The target was an RGS domain-containing protein from a teleost fish, possibly only one domain of it. Its binding site was mostly helical, with hydrophobic and aromatic side chains lying among charged ones.

The target sequence was: MREKLSSMSSQNMAPTDCMKPSDLSAEKKGIKRKNWRNRIRFLWTNSSKSILHPMKNRSYRPSVDDVNQWEQSLDKLIAHKYGKAAFRIFLKSEFCEENIEFWTMCENYKNLTSQKDLVSKANTIYEEFIKSEAPKEINLDFNTKNAIEQSLNAPTVTTFQAAQKKIYSLMENNSYPRFIHSDLYKELCAVASGKSKLIKY

The starting design, a 76-residue minibinder, was: SMTDGERQALMATYRLLLNLLKSEFAKYQAAINEADEAYRKGGKRKDKYLAMIYKEVNEVTKELIDLVEFLLEQLS

Computed backbone of the complex, before any changes:
């Protein structure tokens, strides 16, 4: 059941030209392909709109208005592609980037519409961030982790709501104030207020 | 239940999207290269930070390119 190595051979050319993916990389590509609908929906909802409408001469630098909005709230910071990227870079320097990664995956999770997708994504989030000794285990209390674990058989769009709010609050109270006072944010403010040049393609 | 015509129209849409994504990826790569060069010459932290930010943003574009290419492969 989990080893559906032949599931992709319905096309006429695949059986004769198929690479011999007898290793784990082929299985991992299959797992990624089972998740492609969720990734497409995520990329299309908000971040892909800026890609489809490329800014002609300013897409590569934050504006003064952008950096001013980022100082207003964490919400405005992470809603902007440059702001979110900068914040993630800052969190990496503090060894806690899993917090924004988890938060982001929970945002994507809320947009899922099929139960099959909810189950698949919920298990991915659990294995990566929640499970004891997960590769990117976030700091959650026992009751919150346990409630998530017990809901994995029939997850809903609210399965991660409590955990997401707690991680957001952690970032808002700790990491976000430090980001706004960081060297990184100060340099971005200087970039925004300085003379901007078009970058050659 | 998709007809051949609907499949071809969807593939044409994905090819147009793929072209736009690859163009955007190349623009960010050029911006990264220029920021890296500026940092090498002047050592200013702003140029290092810009290159890092552009790389983070361009990773999303790369993932979308990979997914659209996969979708085209499944439709062909």
């Amino acid at each position: 059941m989990r080893e559906k190595l032949s599931s992709m051979s319905s096309q006429n050319m695949a059986p004769t030209d198929c690479m011999k993916p007898s290793d784990l990389s082929a299985e991992k590509k299959g797992i990624k392909r089972k998740n492609w609908r969720n990734r497409i929906r995520f990329l299309w909802t908000n971040s892909s709109k800026s890609i489809l409408h490329p800014m002609k001469n300013r897409s590569y630098r934050p504006s003064v208005d952008d950096v001013n909005q980022w100082e207003q709230s964490l919400d405005k910071l992470i809603a902007h592609k440059y702001g979110k990227a900068a914040f993630r870079i800052f969190l990496k320097s503090e060894f806690c980037e899993e917090n924004i990664e988890f938060w982001t995956m929970c945002e994507n999770y809320k947009n899922l519409t099929s139960q099959k997708d909810l189950v698949s994504k919920a298990n991915t989030i659990y294995e990566e961030f929640i499970k004891s000794e997960a590769p990117k285990e976030i700091n959650l209390d026992f009751n919150t982790k346990n409630a998530i674990e017990q809901s994995l058989n029939a997850p809903t769009v609210t399965t991660f709501q409590a955990a997401q709010k707690k991680i957001y609050s952690l970032m808002e109270n700790n990491s976000y104030p430090r980001f706004i006072h960081s060297d990184l944010y100060k340099e971005l403010c200087a970039v925004a207020s300085g003379k901007s040049k078009l970058i050659k393609y | 239940s998709m007809t051949d015509g609907e499949r071809q129209a969807l593939m044409a849409t994905y090819r147009l999207l793929l072209n736009l994504l690859k163009s955007e990826f190349a623009k960010y790569q050029a911006a990264i290269n220029e920021a890296d060069e500026a940092y090498r010459k002047g050592g200013k932290r702003k140029d290092k930070y810009l290159a890092m930010i552009y790389k983070e943003v361009n990773e999303v574009t790369k993932e979308l390119i990979d997914l659209v290419e996969f979708l085209l492969e499944q439709l062909s």

Nothing was measured in a laboratory: every structure and outcome was a computed prediction. Each design added mutations to the template, the best design so far. The binder met the target with two helices.

The first design combined Tyr49→Lys and Phe70→Tyr on helix 2. As long as both were included, the binder was predicted to fall far below the template. Tyr49 had rested against target Leu184 and Glu187, and Phe70 against target Trp36. Extra polarity may have suited these surfaces poorly, but the variant could not be placed reliably on the target.

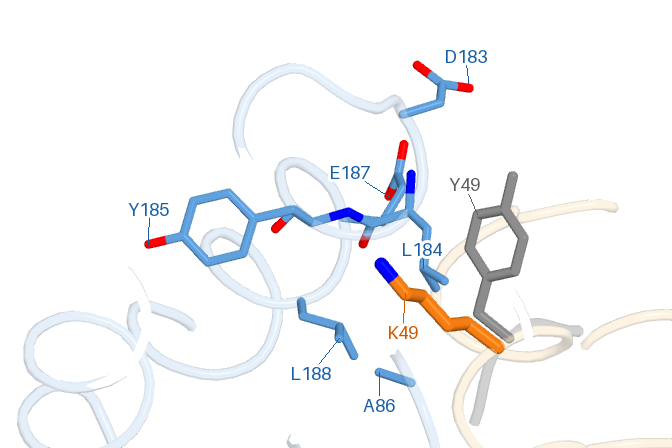
Tyr49→Lys near target Leu184 and Glu187, with the old side chain gray, the new one orange and target residues blue. Here and below, any dashes link polar atoms that lie close in one sampled model; the discussion ignores those that don't recur across predictions.

Next came Glu56→Leu with Leu67→Pro, which seemed to hurt predicted binding badly. Glu56 had formed salt bridges with target Arg88 and Lys92, and Leu67 had touched target Ile40. No dependable complex emerged. Leucine cannot pair with a charge and proline disrupts helices, so either could have been responsible.

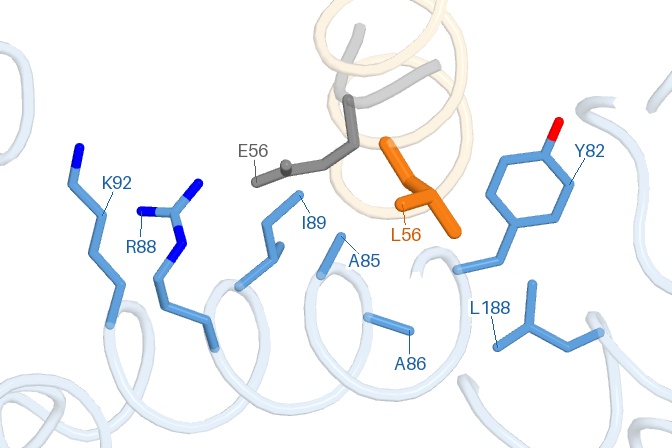
Glu56→Leu near target Ala85, Arg88 and Lys92.

If the same positions took Glu56→Arg and Leu67→Phe, the template was expected to be much the better binder. The new contacts were uncertain, but arginine would bring positive charge toward target Arg88 and Lys92, and phenylalanine might crowd target Ile40.

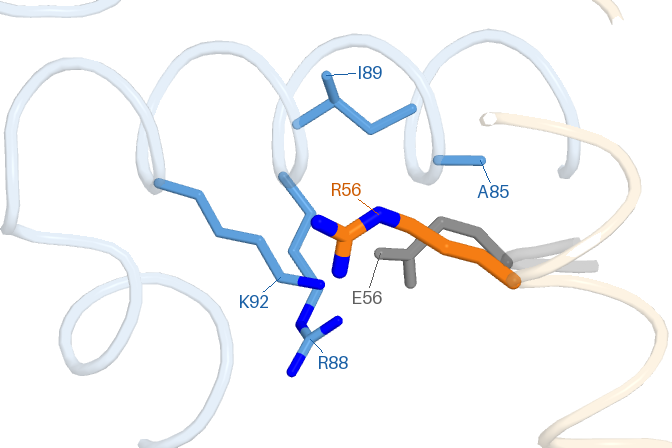
Glu56→Arg near target Arg88, Ile89 and Lys92.

With Glu24→Asp on helix 1 and Val60→Ala on helix 2, the binder was predicted to trail the template by a wide margin. Both side chains became shorter, yet Glu24 had held no steady contact and Val60 had only grazed target Leu43 and Ser47. These contacts did not explain the loss, and the variant's placement was unclear.

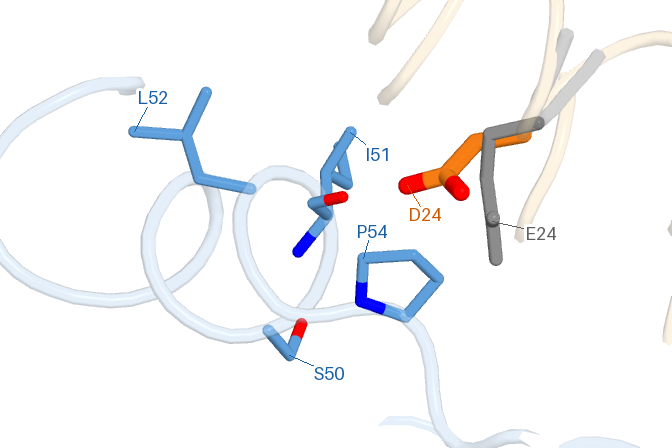
Glu24→Asp near target Ser50, Ile51 and Leu52.

Met52→Tyr with Phe70→Arg appeared to weaken modelled binding severely. Met52 had lain against target Ile89 and Phe70 against target Trp36. A rigid ring in place of flexible methionine, or a charge in place of phenylalanine, may have spoiled this packing, though no trustworthy structure showed it.

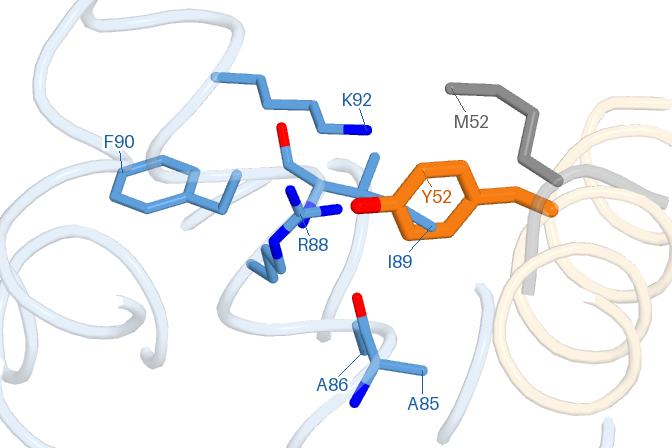
Met52→Tyr near target Ala85, Arg88 and Ile89.

If Arg45→Lys and Glu59→Arg went into helix 2, the template was predicted to be far outperformed, and this design replaced it. Lys45 kept arginine's salt bridge to target Asp183 and added packing against target Glu187. Glu59 had lacked a steady partner, whereas Arg59 sat near target Arg88, normally an unfavorable pairing. The binder also shifted: its Leu21, Tyr54 and Leu64 reached target Leu52, Tyr82 and Ser48 respectively, while its Glu56 lost the bridge to target Lys92. The gain may have come from this repositioning more than from either new side chain's own contacts.

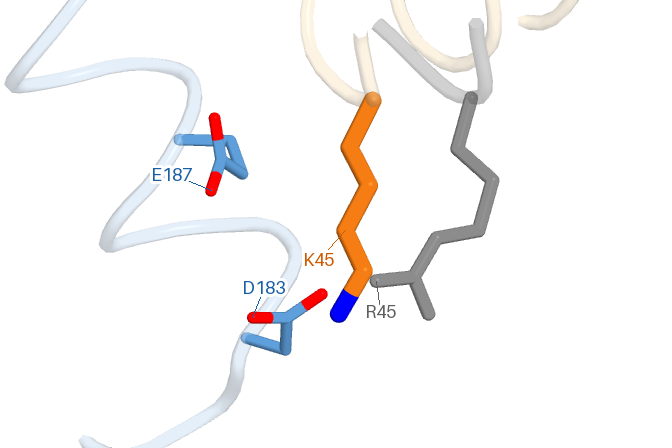
Arg45→Lys near target Asp183 and Glu187.

With Glu56→Leu and Arg59→Ser included, the binder was expected to do far worse than the new template. Serine removed the like charge beside target Arg88, but leucine removed the salt bridge to that same residue. No reliable arrangement was found, although repeated losses on replacing Glu56 suggested that its negative charge mattered.

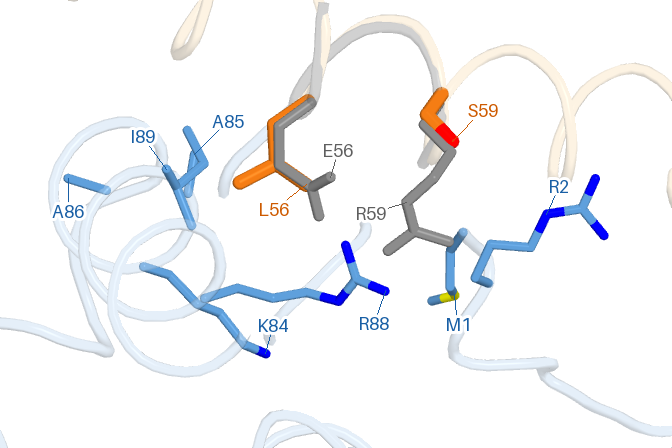
Glu56→Leu and Arg59→Ser near target Ala85, Arg88 and Ile89.

Glu63→Ser with Leu67→Val, both on helix 2, seemed to damage predicted binding greatly. In this template Glu63 had no consistent partner and Leu67 only brushed target Leu43. The variant had no well-defined position, and the old contacts offered little explanation.

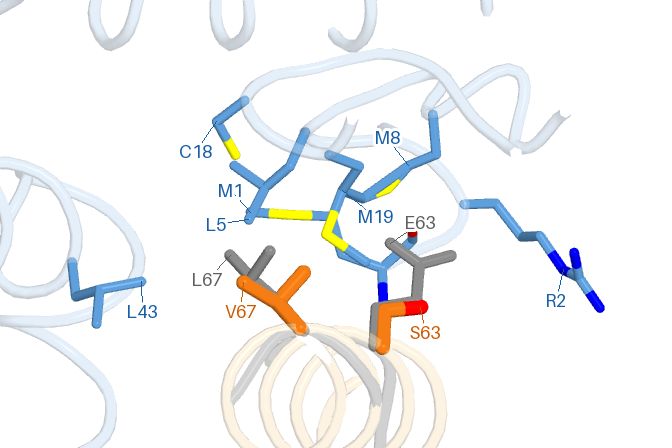
Glu63→Ser and Leu67→Val with target Met1, Arg2 and Leu43.

If Tyr14→Ala on helix 1 accompanied Tyr54→Gly on helix 2, the template was predicted to bind far better than the variant. Tyr14 had only skimmed target Arg39 and Ile40, but Tyr54 had hydrogen-bonded to the backbone of target Tyr60 and packed against target Tyr60 and Tyr82. Glycine offers no side chain and loosens helices, making it the likelier cause, though the complex could not be modelled with confidence.

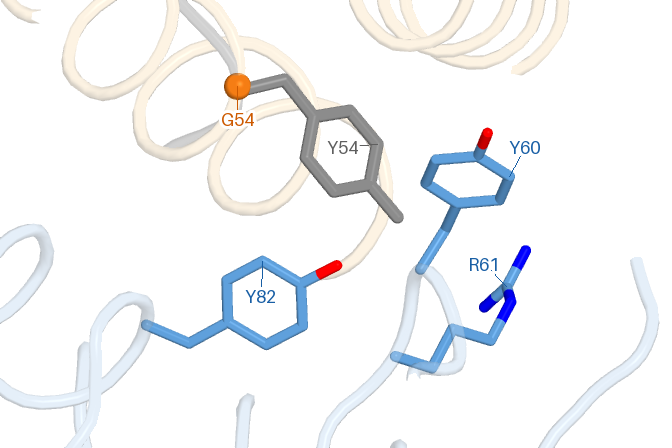
Tyr54→Gly near target Tyr60, Arg61 and Tyr82.

As long as helix 2 carried Tyr49→Ala and Leu71→Gly, the binder was predicted to outbind the template, and both mutations were kept. Tyr49 had hydrogen-bonded to target Asp183 and leaned on target Leu184 and Glu187, whereas alanine only grazed that helix. Leu71 had made no lasting contact, and glycine lightly touched target Trp36 and Ile40.

The binder moved again. Its Thr13 met target Trp44, its Tyr14 met target Trp36, and its Glu24 bridged to target Lys81. In exchange it lost contacts, including the bridge from its Lys45 to target Asp183 and the hydrogen bond from its Tyr28 to target Lys81. Less bulk on helix 2 may have let helix 1 settle closer.

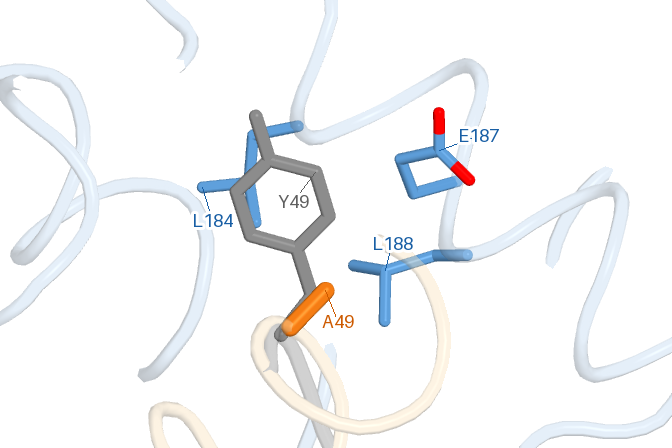
Tyr49→Ala near target Leu184, Glu187 and Leu188.

Tyr54→Trp with Glu63→Arg appeared to lower computed binding sharply. Tyr54 had still engaged target Tyr60 and Tyr82, and Glu63 had by now formed a salt bridge with target Lys32. The new geometry was unresolved, but tryptophan is larger and lacks tyrosine's hydroxyl, and arginine would probably repel the lysine.

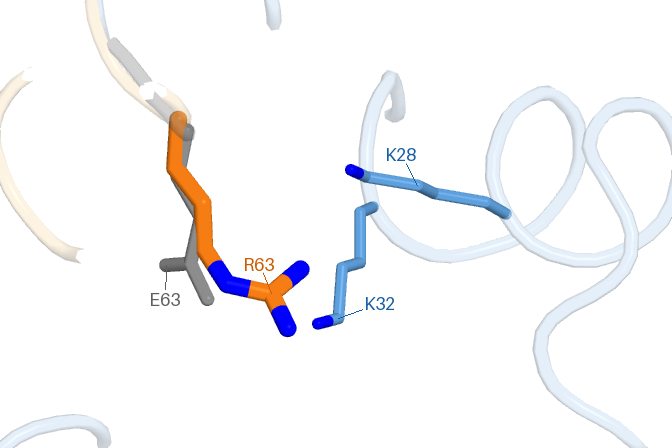
Glu63→Arg near target Lys28 and Lys32.

If Met52→Leu and Val57→Trp went ahead, the template was expected to remain far stronger. Leu52 lost methionine's contact with target Ile89. Val57 had fitted against target Lys81 and Tyr82, whereas Trp57 lay against target Arg58 and made a backbone hydrogen bond to it. The binder shifted, so that its Leu21 and Glu24 replaced its Lys27 and Tyr28 against target Tyr60, and Glu24 lost its bridge to target Lys81. Tryptophan was plausibly too large for valine's place.

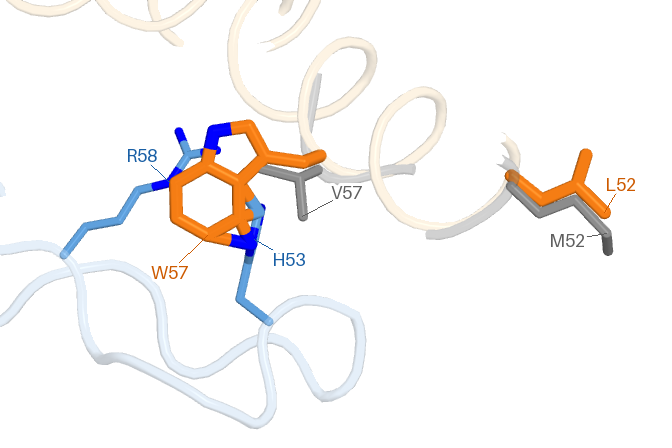
Met52→Leu and Val57→Trp with target His53 and Arg58.

With Glu24→Asp and Lys27→Arg on helix 1, the binder was predicted to track the template closely, so neither was kept. Glu24 had bridged to target Arg58 and Lys81, while the shorter aspartate scarcely reached Lys81. Arg27 only brushed target Tyr60, where lysine had packed, and binder Glu63 lost its bridge to target Lys32. These contacts therefore seemed dispensable. The result also cast suspicion on Val60→Ala in the earlier design with Asp24, although the templates differed.

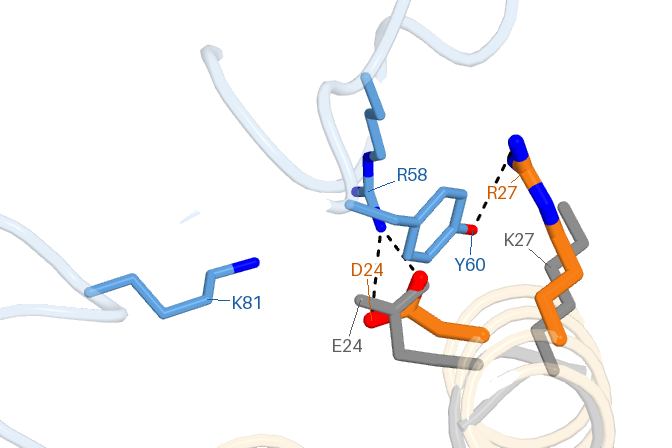
Glu24→Asp and Lys27→Arg near target Arg58, Tyr60 and Lys81.

Leu20→Tyr on helix 1 with Leu64→Asn on helix 2 seemed to help predicted binding, and this design became the template. Leu20 had hardly reached target Ile51, but tyrosine spread across target Ser47, Ser50 and Ile51. Asn64 retained leucine's contact with target Leu43. Binder Glu24 traded its bridge to target Lys81 for a hydrogen bond to target Tyr60, and binder Ile53 gained target Ala85. A ring with a polar tip probably suited the mixed surface, though its effect was not isolated.

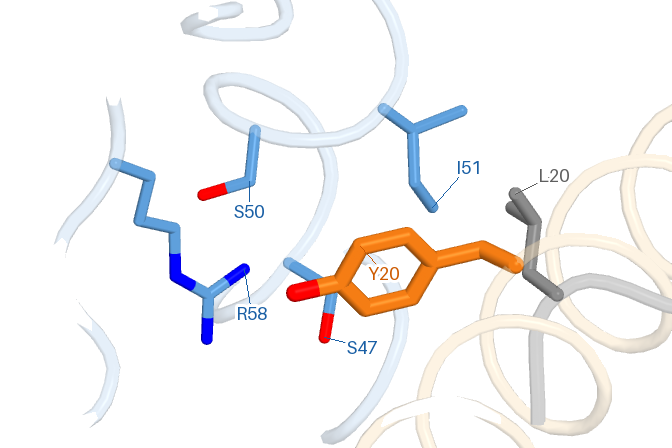
Leu20→Tyr near target Ser47, Ser50 and Ile51.

If helix 1 took Leu10→Asp and Thr13→Trp, the template was predicted to be roughly matched, and it stayed in place. Asp10 formed a salt bridge with target Arg37, which leucine had only grazed. Trp13 kept threonine's contact with target Trp44 and added target Ile40. The contacts did not explain why these additions brought no clear gain.

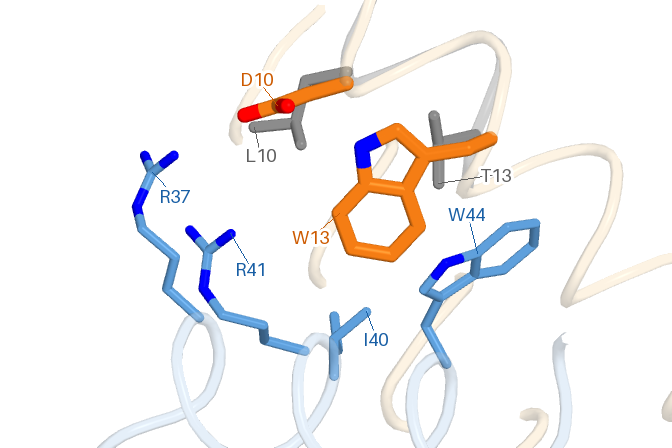
Leu10→Asp and Thr13→Trp near target Arg37, Ile40 and Trp44.

The best design overall carried Leu20→Tyr, Arg45→Lys, Tyr49→Ala, Glu59→Arg, Leu64→Asn and Leu71→Gly. It was predicted to bind far better than the start, through a confidently modelled interface.

Its sequence was: SMTDGERQALMATYRLLLNYLKSEFAKYQAAINEADEAYRKGGKKKDKALAMIYKEVNRVTKENIDLVEFGLEQLS

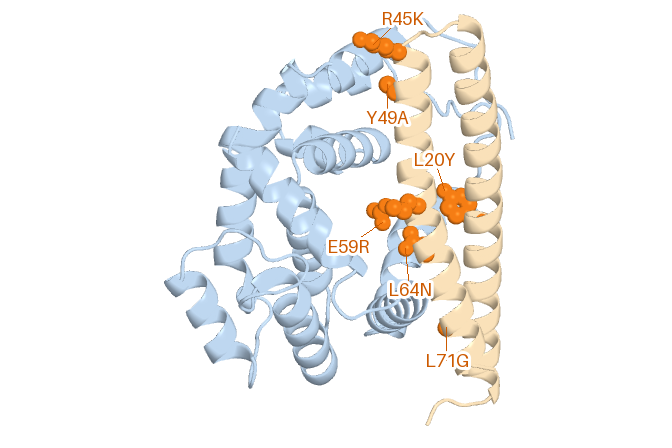
The final complex, with the target pale blue, the binder pale orange and side chains that differ from the start as orange spheres.

Because mutations came in pairs, preferences at single positions remained inferences. At the center, the predictions favored binder Tyr28 and Tyr54 against target Tyr60 and Tyr82, hydrophobic Met52, Ile53 and compact Val57 along the target helix bearing Tyr82 and Ile89, and an acidic residue at binder position 56 facing target Arg88. On the target surface around Trp36, Ile40 and Trp44, they favored packing by binder Tyr14, Leu17, Leu67 and Phe70, extended to target Ile51 by binder Tyr20. They also favored the binder's Lys45 and Arg59 together, and small residues at 49 and 71 together. The binder changes to avoid were those seen in designs with large predicted losses, chiefly replacing Glu56, Tyr54, Met52, Leu67 or Phe70, adding bulk at 57, or placing positive charge at 63 opposite target Lys32.